# Substitutions in a minibinder against DNA-binding protein BRD56_01630

The target is DNA-binding protein BRD56_01630.

Target sequence: MDEDADLDELRERKRRQLEKKAQQEEAEQARQEQADMQKKAILRKVLDSDARERLERIRMARPDKADRIEKQLIQLAASGRIQQKITDEQLKEILAKSQSGSRDINIERR

Starting binder sequence: SISDAIDAAFAILLQIYQILFNLIQETNKKIEKLKDKKKKSKKDKKEIKRLEKILKILQAINKIVKKITMKLLDAQ

Folding the sequences together gives this model.
């Protein structure tokens, strides 16, 4: 049994382990990027440009609210009920109804 | 219309990006399987080198497709 050969084998196994971990992290990041691009493609089909700009402004201030609105829009698109792009005015109406129905107890505001 | 043409181009590019991603993952799996063998033949070592060359090409193409897709996505 050669101790130098055993040490080299251990170093190679560690190198392989680190390579696999880095590869898995890159693959996971790539999957997330694909999902983000698919989401943006759906939103381009569903919202006019003014509505998309409004949603981006909402995302800067309230990313949790933007996420909820996006999920609702994607569900609506999947249902096949959208025949024309949602205008900025229509998005404002959706936001007004969502904010009214989603007002909640906020622990920090107690 | 121009908007429809942009949407169609984006859909095609996203499909190409997904296909390239899948090919890269399958190529990596083949490389990992060969590298994890306890005893590697000369044929195994040659195949690893071949697959690594293919991987580099796929990754280079995928970077270009990603750049084009992201630029198109930012266009109105």
């Amino acid at each position: 049994m050669d101790e130098d050969a055993d040490l080299d084998e251990l170093r190679e196994r560690k190198r392989r382990q680190l390579e696999k971990k880095a590869q898995q992290e890159e693959a996971e990041q790539a999957r997330q990027e694909q999902a983000d691009m698919q989401k943006k493609a759906i939103l381009r089909k569903v919202l006019d440009s003014d509505a998309r700009e409004r949603l981006e402004r909402i995302r800067m201030a309230r990313p949790d609210k933007a996420d909820r609105i996006e999920k609702q829009l994607i569900q609506l698109a999947a249902s096949g009920r959208i025949q024309q792009k949602i205008t900025d005015e229509q998005l404002k109406e959706i936001l007004a109804k969502s904010q009214s129905g989603s007002r909640d107890i906020n622990i920090e505001r107690r | 219309s121009i908007s429809d043409a942009i949407d169609a181009a984006f859909a095609i590019l996203l499909q190409i990006y997904q296909i390239l991603f899948n090919l890269i993952q399958e190529t990596n799996k083949k490389i990992e399987k060969l590298k994890d063998k306890k005893k590697k033949s000369k044929k195994d070592k040659k195949e690893i080198k071949r697959l690594e060359k293919i991987l580099k090409i796929l990754q280079a193409i995928n970077k270009i497709v990603k750049k084009i897709t992201m630029k198109l996505l930012d266009a109105q």

All structures and binding outcomes described here are computed predictions, not measurements.

## 1. A to W at position 75

If A to W at position 75 is engineered into the starting binder, the target is predicted to find it an unchanged partner. This loop residue hydrogen bonds to target R44 through its backbone, which tryptophan does as readily as alanine. Binder E32 gains a hydrogen bond to target Q23 without evident benefit. The starting binder remains the template, the design on which variants are built.

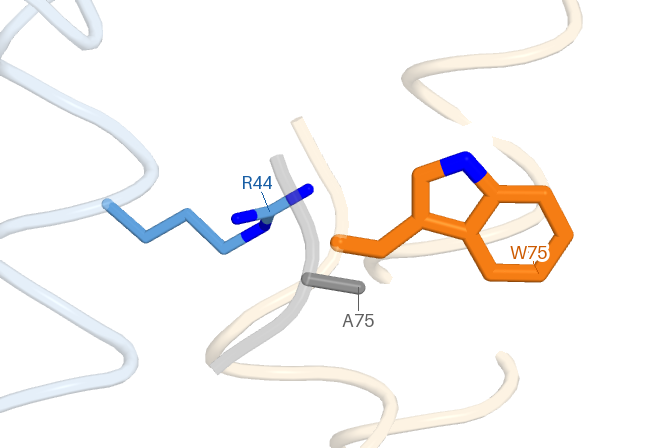
A to W at position 75 beside target R44, with the old side chain in gray, the new one in orange and target residues in blue. Each close-up shows one of several predicted models, with close polar atoms joined by dashes; the text goes by what most predictions agree on, which may be fewer bonds.

## 2. D to E at position 36

For D to E at position 36, the predicted effect on binding is unfavorable. In helix 1, D36 forms salt bridges with target R16 and K20, whereas the variant cannot be placed confidently on the target. Glutamate keeps the charge, so the shorter reach of aspartate may matter. The template keeps D36.

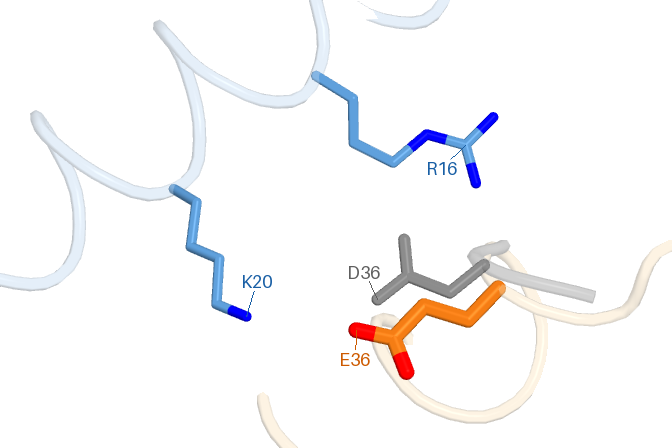
D to E at position 36, with target R16 and K20.

## 3. K to E at position 35

In the modelled complex, K to E at position 35 is an affinity-reducing change. K35, in helix 1, lies against target R16. An acid might seem a better neighbor for arginine, yet the variant has no reliable binding geometry, suggesting that charge pairing alone does not govern this site. K35 stays.

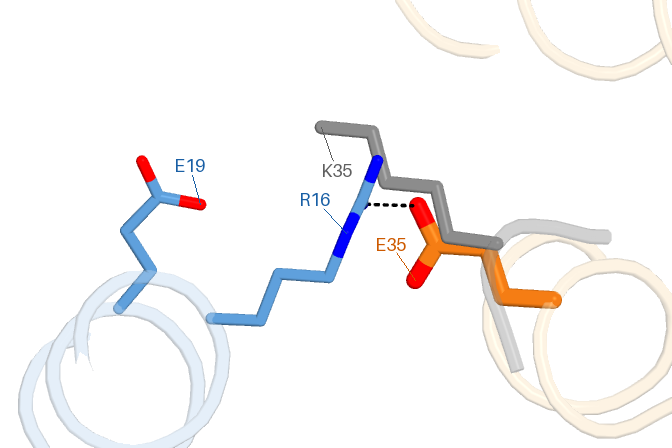
K to E at position 35, with target R16 and E19.

## 4. S to Q at position 3

S to Q at position 3 is likely a setback for predicted binding. S3, near the start of helix 1, only grazes K85 in a target loop, and with glutamine the binder's placement becomes uncertain. A longer side chain may fit poorly, but so faint a contact does not explain the result. The template is unchanged.

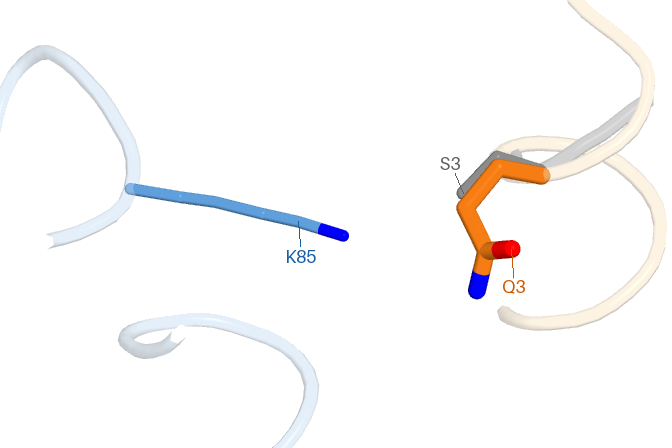
S to Q at position 3, with target K85.

## 5. D to L at position 7

D to L at position 7 is expected to disfavor complex formation. D7 links helix 1 to target R44 through a salt bridge, which leucine cannot form, and no well-defined complex emerges. Placing a hydrophobic group beside target R44 and K45 plausibly wastes a favorable charge match. D7 is retained.

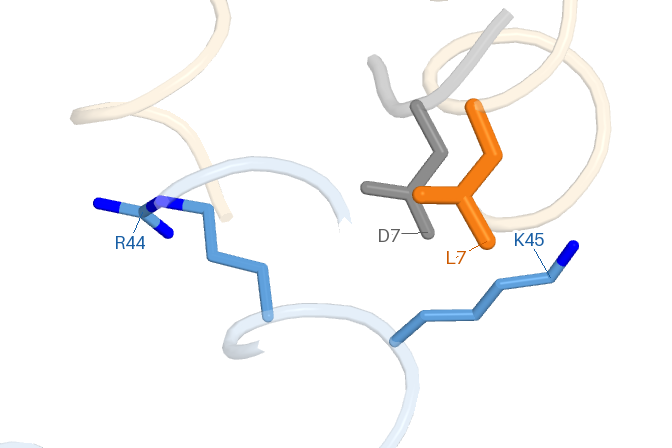
D to L at position 7, with target R44 and K45.

## 6. N to A at position 28

With N to A at position 28, the target is predicted to find the binder a looser partner. N28 in helix 1 rests against target Q23, while the alanine variant has no dependable placement. A methyl group may be too small, or too nonpolar, to pair with that glutamine. The substitution is dropped.

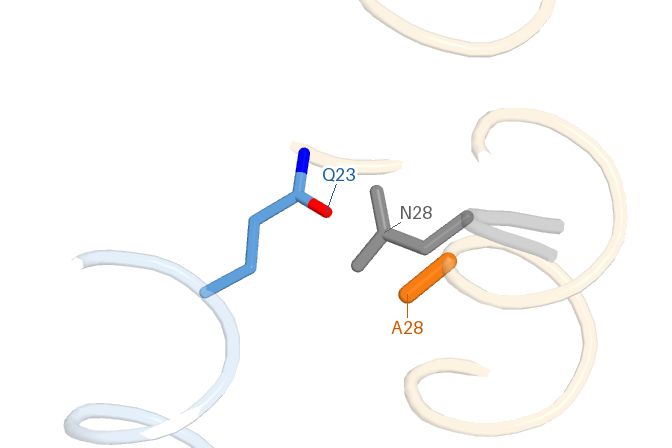
N to A at position 28, with target Q23.

## 7. F to L at position 21

The computed binding call for F to L at position 21 is neutral. The helix 1 phenylalanine covers target A27 and A30, whereas leucine meets A30 and Q34, and binder N28 loses its contact with target Q23. Either hydrophobic side chain appears adequate for the surface left open by the small alanines. The template keeps F21.

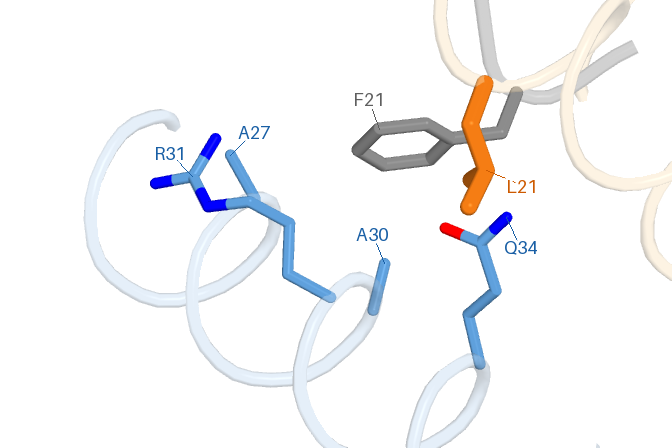
F to L at position 21, with target A27, A30, R31 and Q34.

## 8. K to I at position 35

For the binder in complex with the target, K to I at position 35 reduces predicted affinity. Lysine's contact with target R16 gives way to an uncertain binding arrangement. Since glutamate also fares worse, the site may need the long, flexible chain of lysine, or its charge may serve the binder's own helix. K35 again stays.

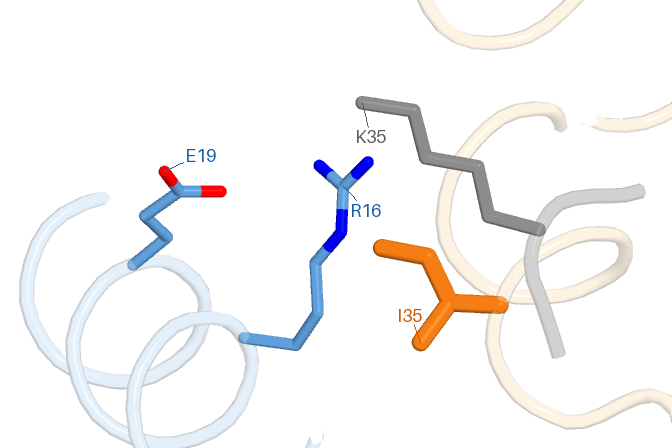
K to I at position 35, with target R16 and E19.

## 9. E to N at position 32

E to N at position 32 is predicted to be a large improvement. E32 in helix 1 lies against target K20. Asparagine preserves that contact and adds hydrogen bonds to target R16 and Q23. A short amide that both donates and accepts hydrogen bonds seems to suit this polar patch better than a longer acid, despite the nearby positive charges.

Elsewhere, binder F10 gains contact with target R44, and binder D7 loses its salt bridge to that residue. This variant becomes the template.

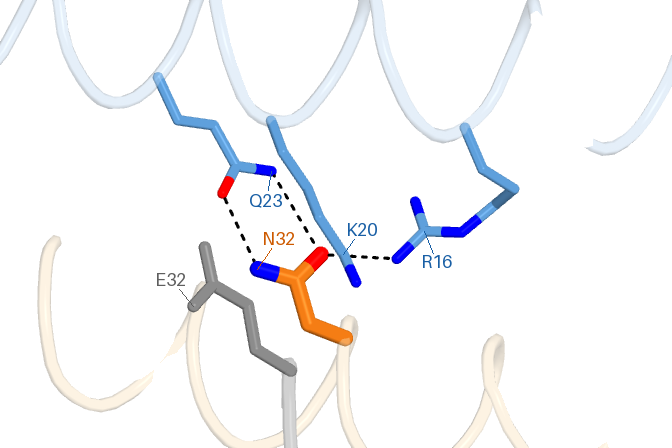
E to N at position 32, with target R16, K20 and Q23.

## 10. Q to P at position 76

Q to P at position 76 is expected to leave complex formation unaffected. The binder's terminal glutamine hydrogen bonds to target R52, while proline only brushes target R44, S49 and R52. A hydrogen bond at a presumably mobile chain end may be worth little. The template is unchanged.

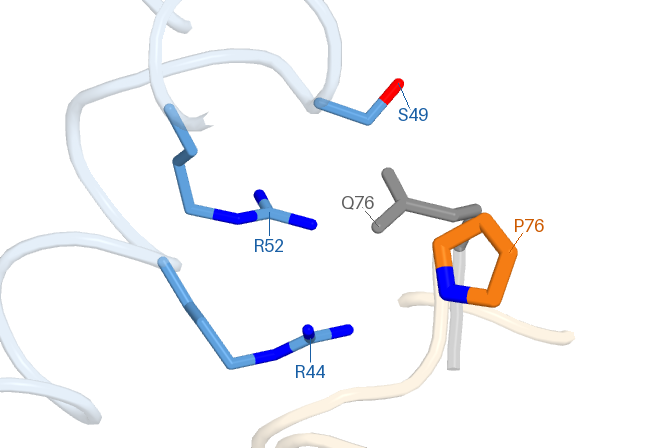
Q to P at position 76, with target R44, S49 and R52.

## 11. N to P at position 28 and K to F at position 66

If N to P at position 28 and K to F at position 66 are introduced together, the target is predicted to find the binder a far looser partner. The binder docks differently. Position 28 gives up target Q23 for a glancing contact with R31. In helix 2, position 66 loses its packing and salt bridge with target E33 and instead meets Q38, A41 and I42.

Proline may distort helix 1, and phenylalanine cannot pair with a charge as lysine does, but their effects cannot be separated. Neither is carried forward.

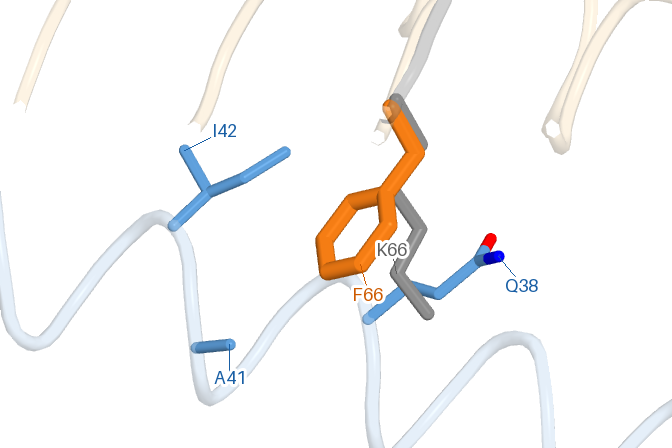
K to F at position 66, with target Q38, A41 and I42 and the old binder overlaid on the new pose.

## 12. Q to M at position 76

Evaluated for its effect on binding, Q to M at position 76 receives a neutral prediction. Methionine trades the hydrogen bond to target R52 for packing against A41, R44 and K45. Binder F10 shifts from target R44 to M37, and binder L73 gains target A41. Meanwhile, binder L14 loses target M37, and binder Y17 loses a hydrogen bond to target E33. The gains and losses may cancel, and the template stands.

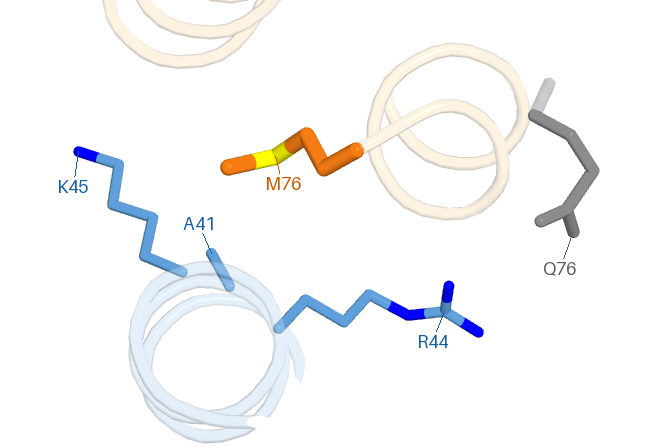
Q to M at position 76, with target A41, R44 and K45 and the old binder overlaid on the new pose.

## 13. Y to L at position 17 and Q to P at position 76

In the modelled complex, Y to L at position 17 with Q to P at position 76 is an affinity-enhancing change. Y17 in helix 1 hydrogen bonds to target E33 and lies against Q34 and M37. Leucine keeps the M37 contact and has a backbone hydrogen bond with Q34. P76 gives up the hydrogen bond to target R52, only skimming it and R44. In helix 2, L73 gains target A41, D74 forms a salt bridge with target K40, and K66 loses its packing against target E33.

Proline alone is neutral on the same template, so the gain probably depends on leucine, by itself or in combination. A compact aliphatic side chain may seat better against the methionine. Both substitutions enter the template.

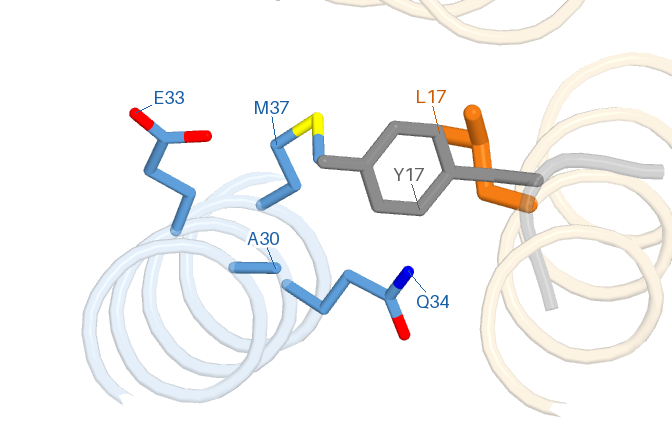
Y to L at position 17, with target A30, E33, Q34 and M37.

## 14. A to G at position 75

A to G at position 75 is likely a wash for predicted binding. The backbone hydrogen bond to target R44 persists, and binder P76 gains one to the same residue. As with tryptophan, the result suggests that this loop position works through its main chain. The template keeps A75.

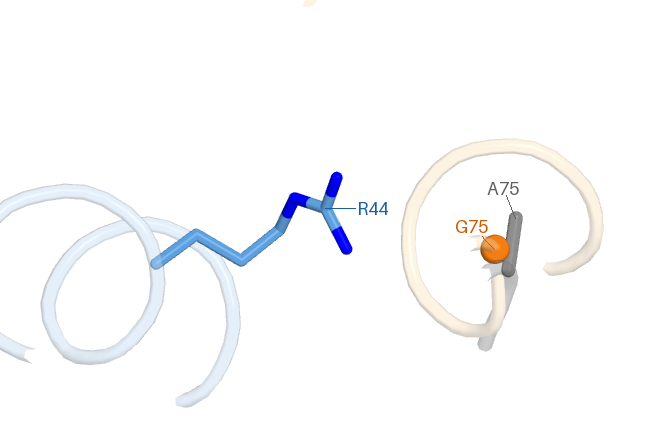
A to G at position 75, with target R44.

## 15. L to I at position 72

L to I at position 72 is predicted to have little effect on complex formation. Both isomers sit in helix 2 at the margin of the interface, in only faint contact with target R44, so moving the side-chain branch probably changes little. L72 is retained.

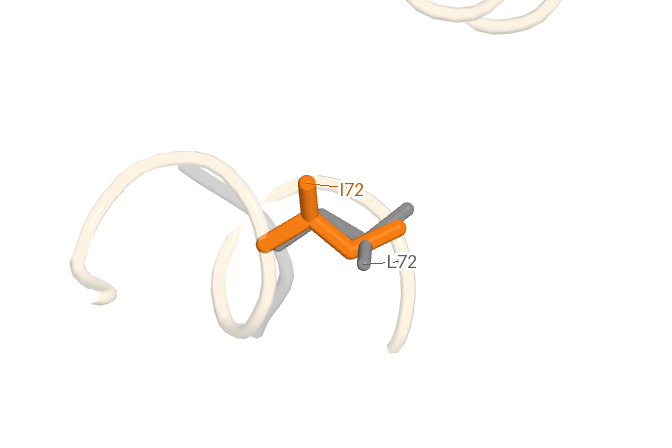
L to I at position 72, with no target residue near enough to be drawn.

## 16. F to I at position 10

With F to I at position 10, the target is expected to find the binder a tighter partner. F10 in helix 1 presses against target R44, whereas isoleucine scarcely reaches A41 or R44. Binder D7 regains its salt bridge with target R44, binder S3 hydrogen bonds to target K85, and binder A75 adds a backbone hydrogen bond to target R52. Binder L73 loses its backbone hydrogen bond to R44.

The benefit seems indirect: removing the bulky ring may let the surrounding polar groups pair up. This variant becomes the template.

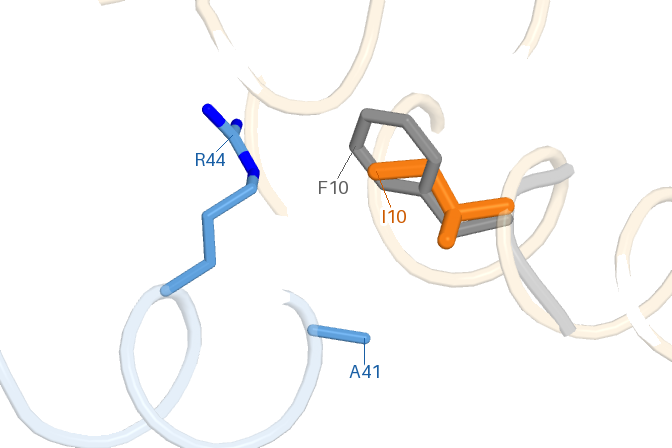
F to I at position 10, with target A41 and R44.

## 17. N to H at position 28

For N to H at position 28, the computed binding call is neutral. Histidine rests against target Q23 as asparagine does. Alongside the poorer alanine variant, this suggests that the site suits a polar side chain of moderate size. The template keeps N28.

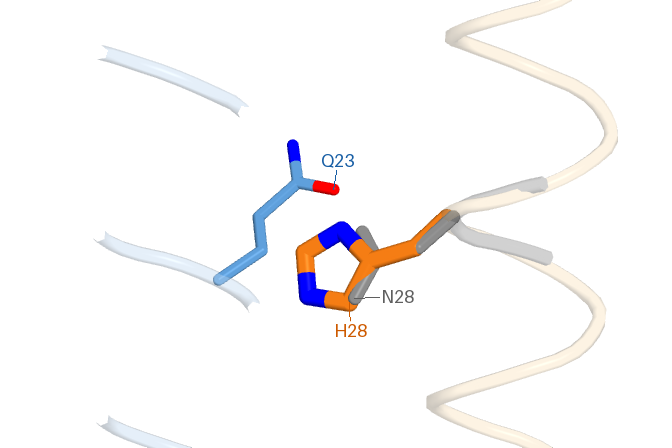
N to H at position 28, with target Q23.

## The best design and what the target favors

The best design carries F to I at position 10, Y to L at position 17, E to N at position 32 and Q to P at position 76. It is predicted to bind far better than the starting binder, and its interface is modelled with confidence.

Final binder sequence: SISDAIDAAIAILLQILQILFNLIQETNKKINKLKDKKKKSKKDKKEIKRLEKILKILQAINKIVKKITMKLLDAP

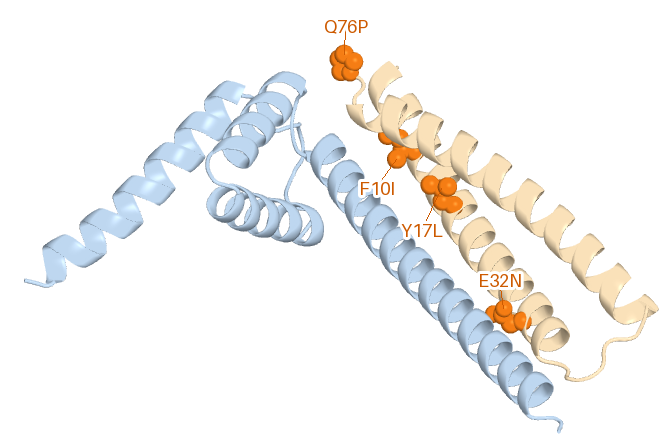
The whole final complex, with the target in pale blue, the binder in pale orange and side chains that differ from the start as orange spheres.

Facing target R16, K20 and Q23, the predictions favor polar side chains of particular lengths: asparagine at binder position 32, lysine at 35, aspartate at 36, and asparagine or histidine at 28.

In the middle of the interface, they favor hydrophobic packing. Binder L14, L17, T69 and L73 surround target M37, and either phenylalanine or leucine at position 21 covers target A30. Salt bridges from binder K66 to target E33 and from binder D74 to target K40 flank this patch, although neither is tested alone.

Toward target R44 and K85, they favor serine at binder position 3, aspartate at 7 and isoleucine at 10. Positions 72, 75 and 76 tolerate the substitutions tried.

The predictions argue against the bulkier aromatic residues at position 10 and probably 17, longer side chains at 3 and 36, leucine at 7, alanine at 28, and glutamate or isoleucine at 35. They strongly disfavor combining proline at 28 with phenylalanine at 66.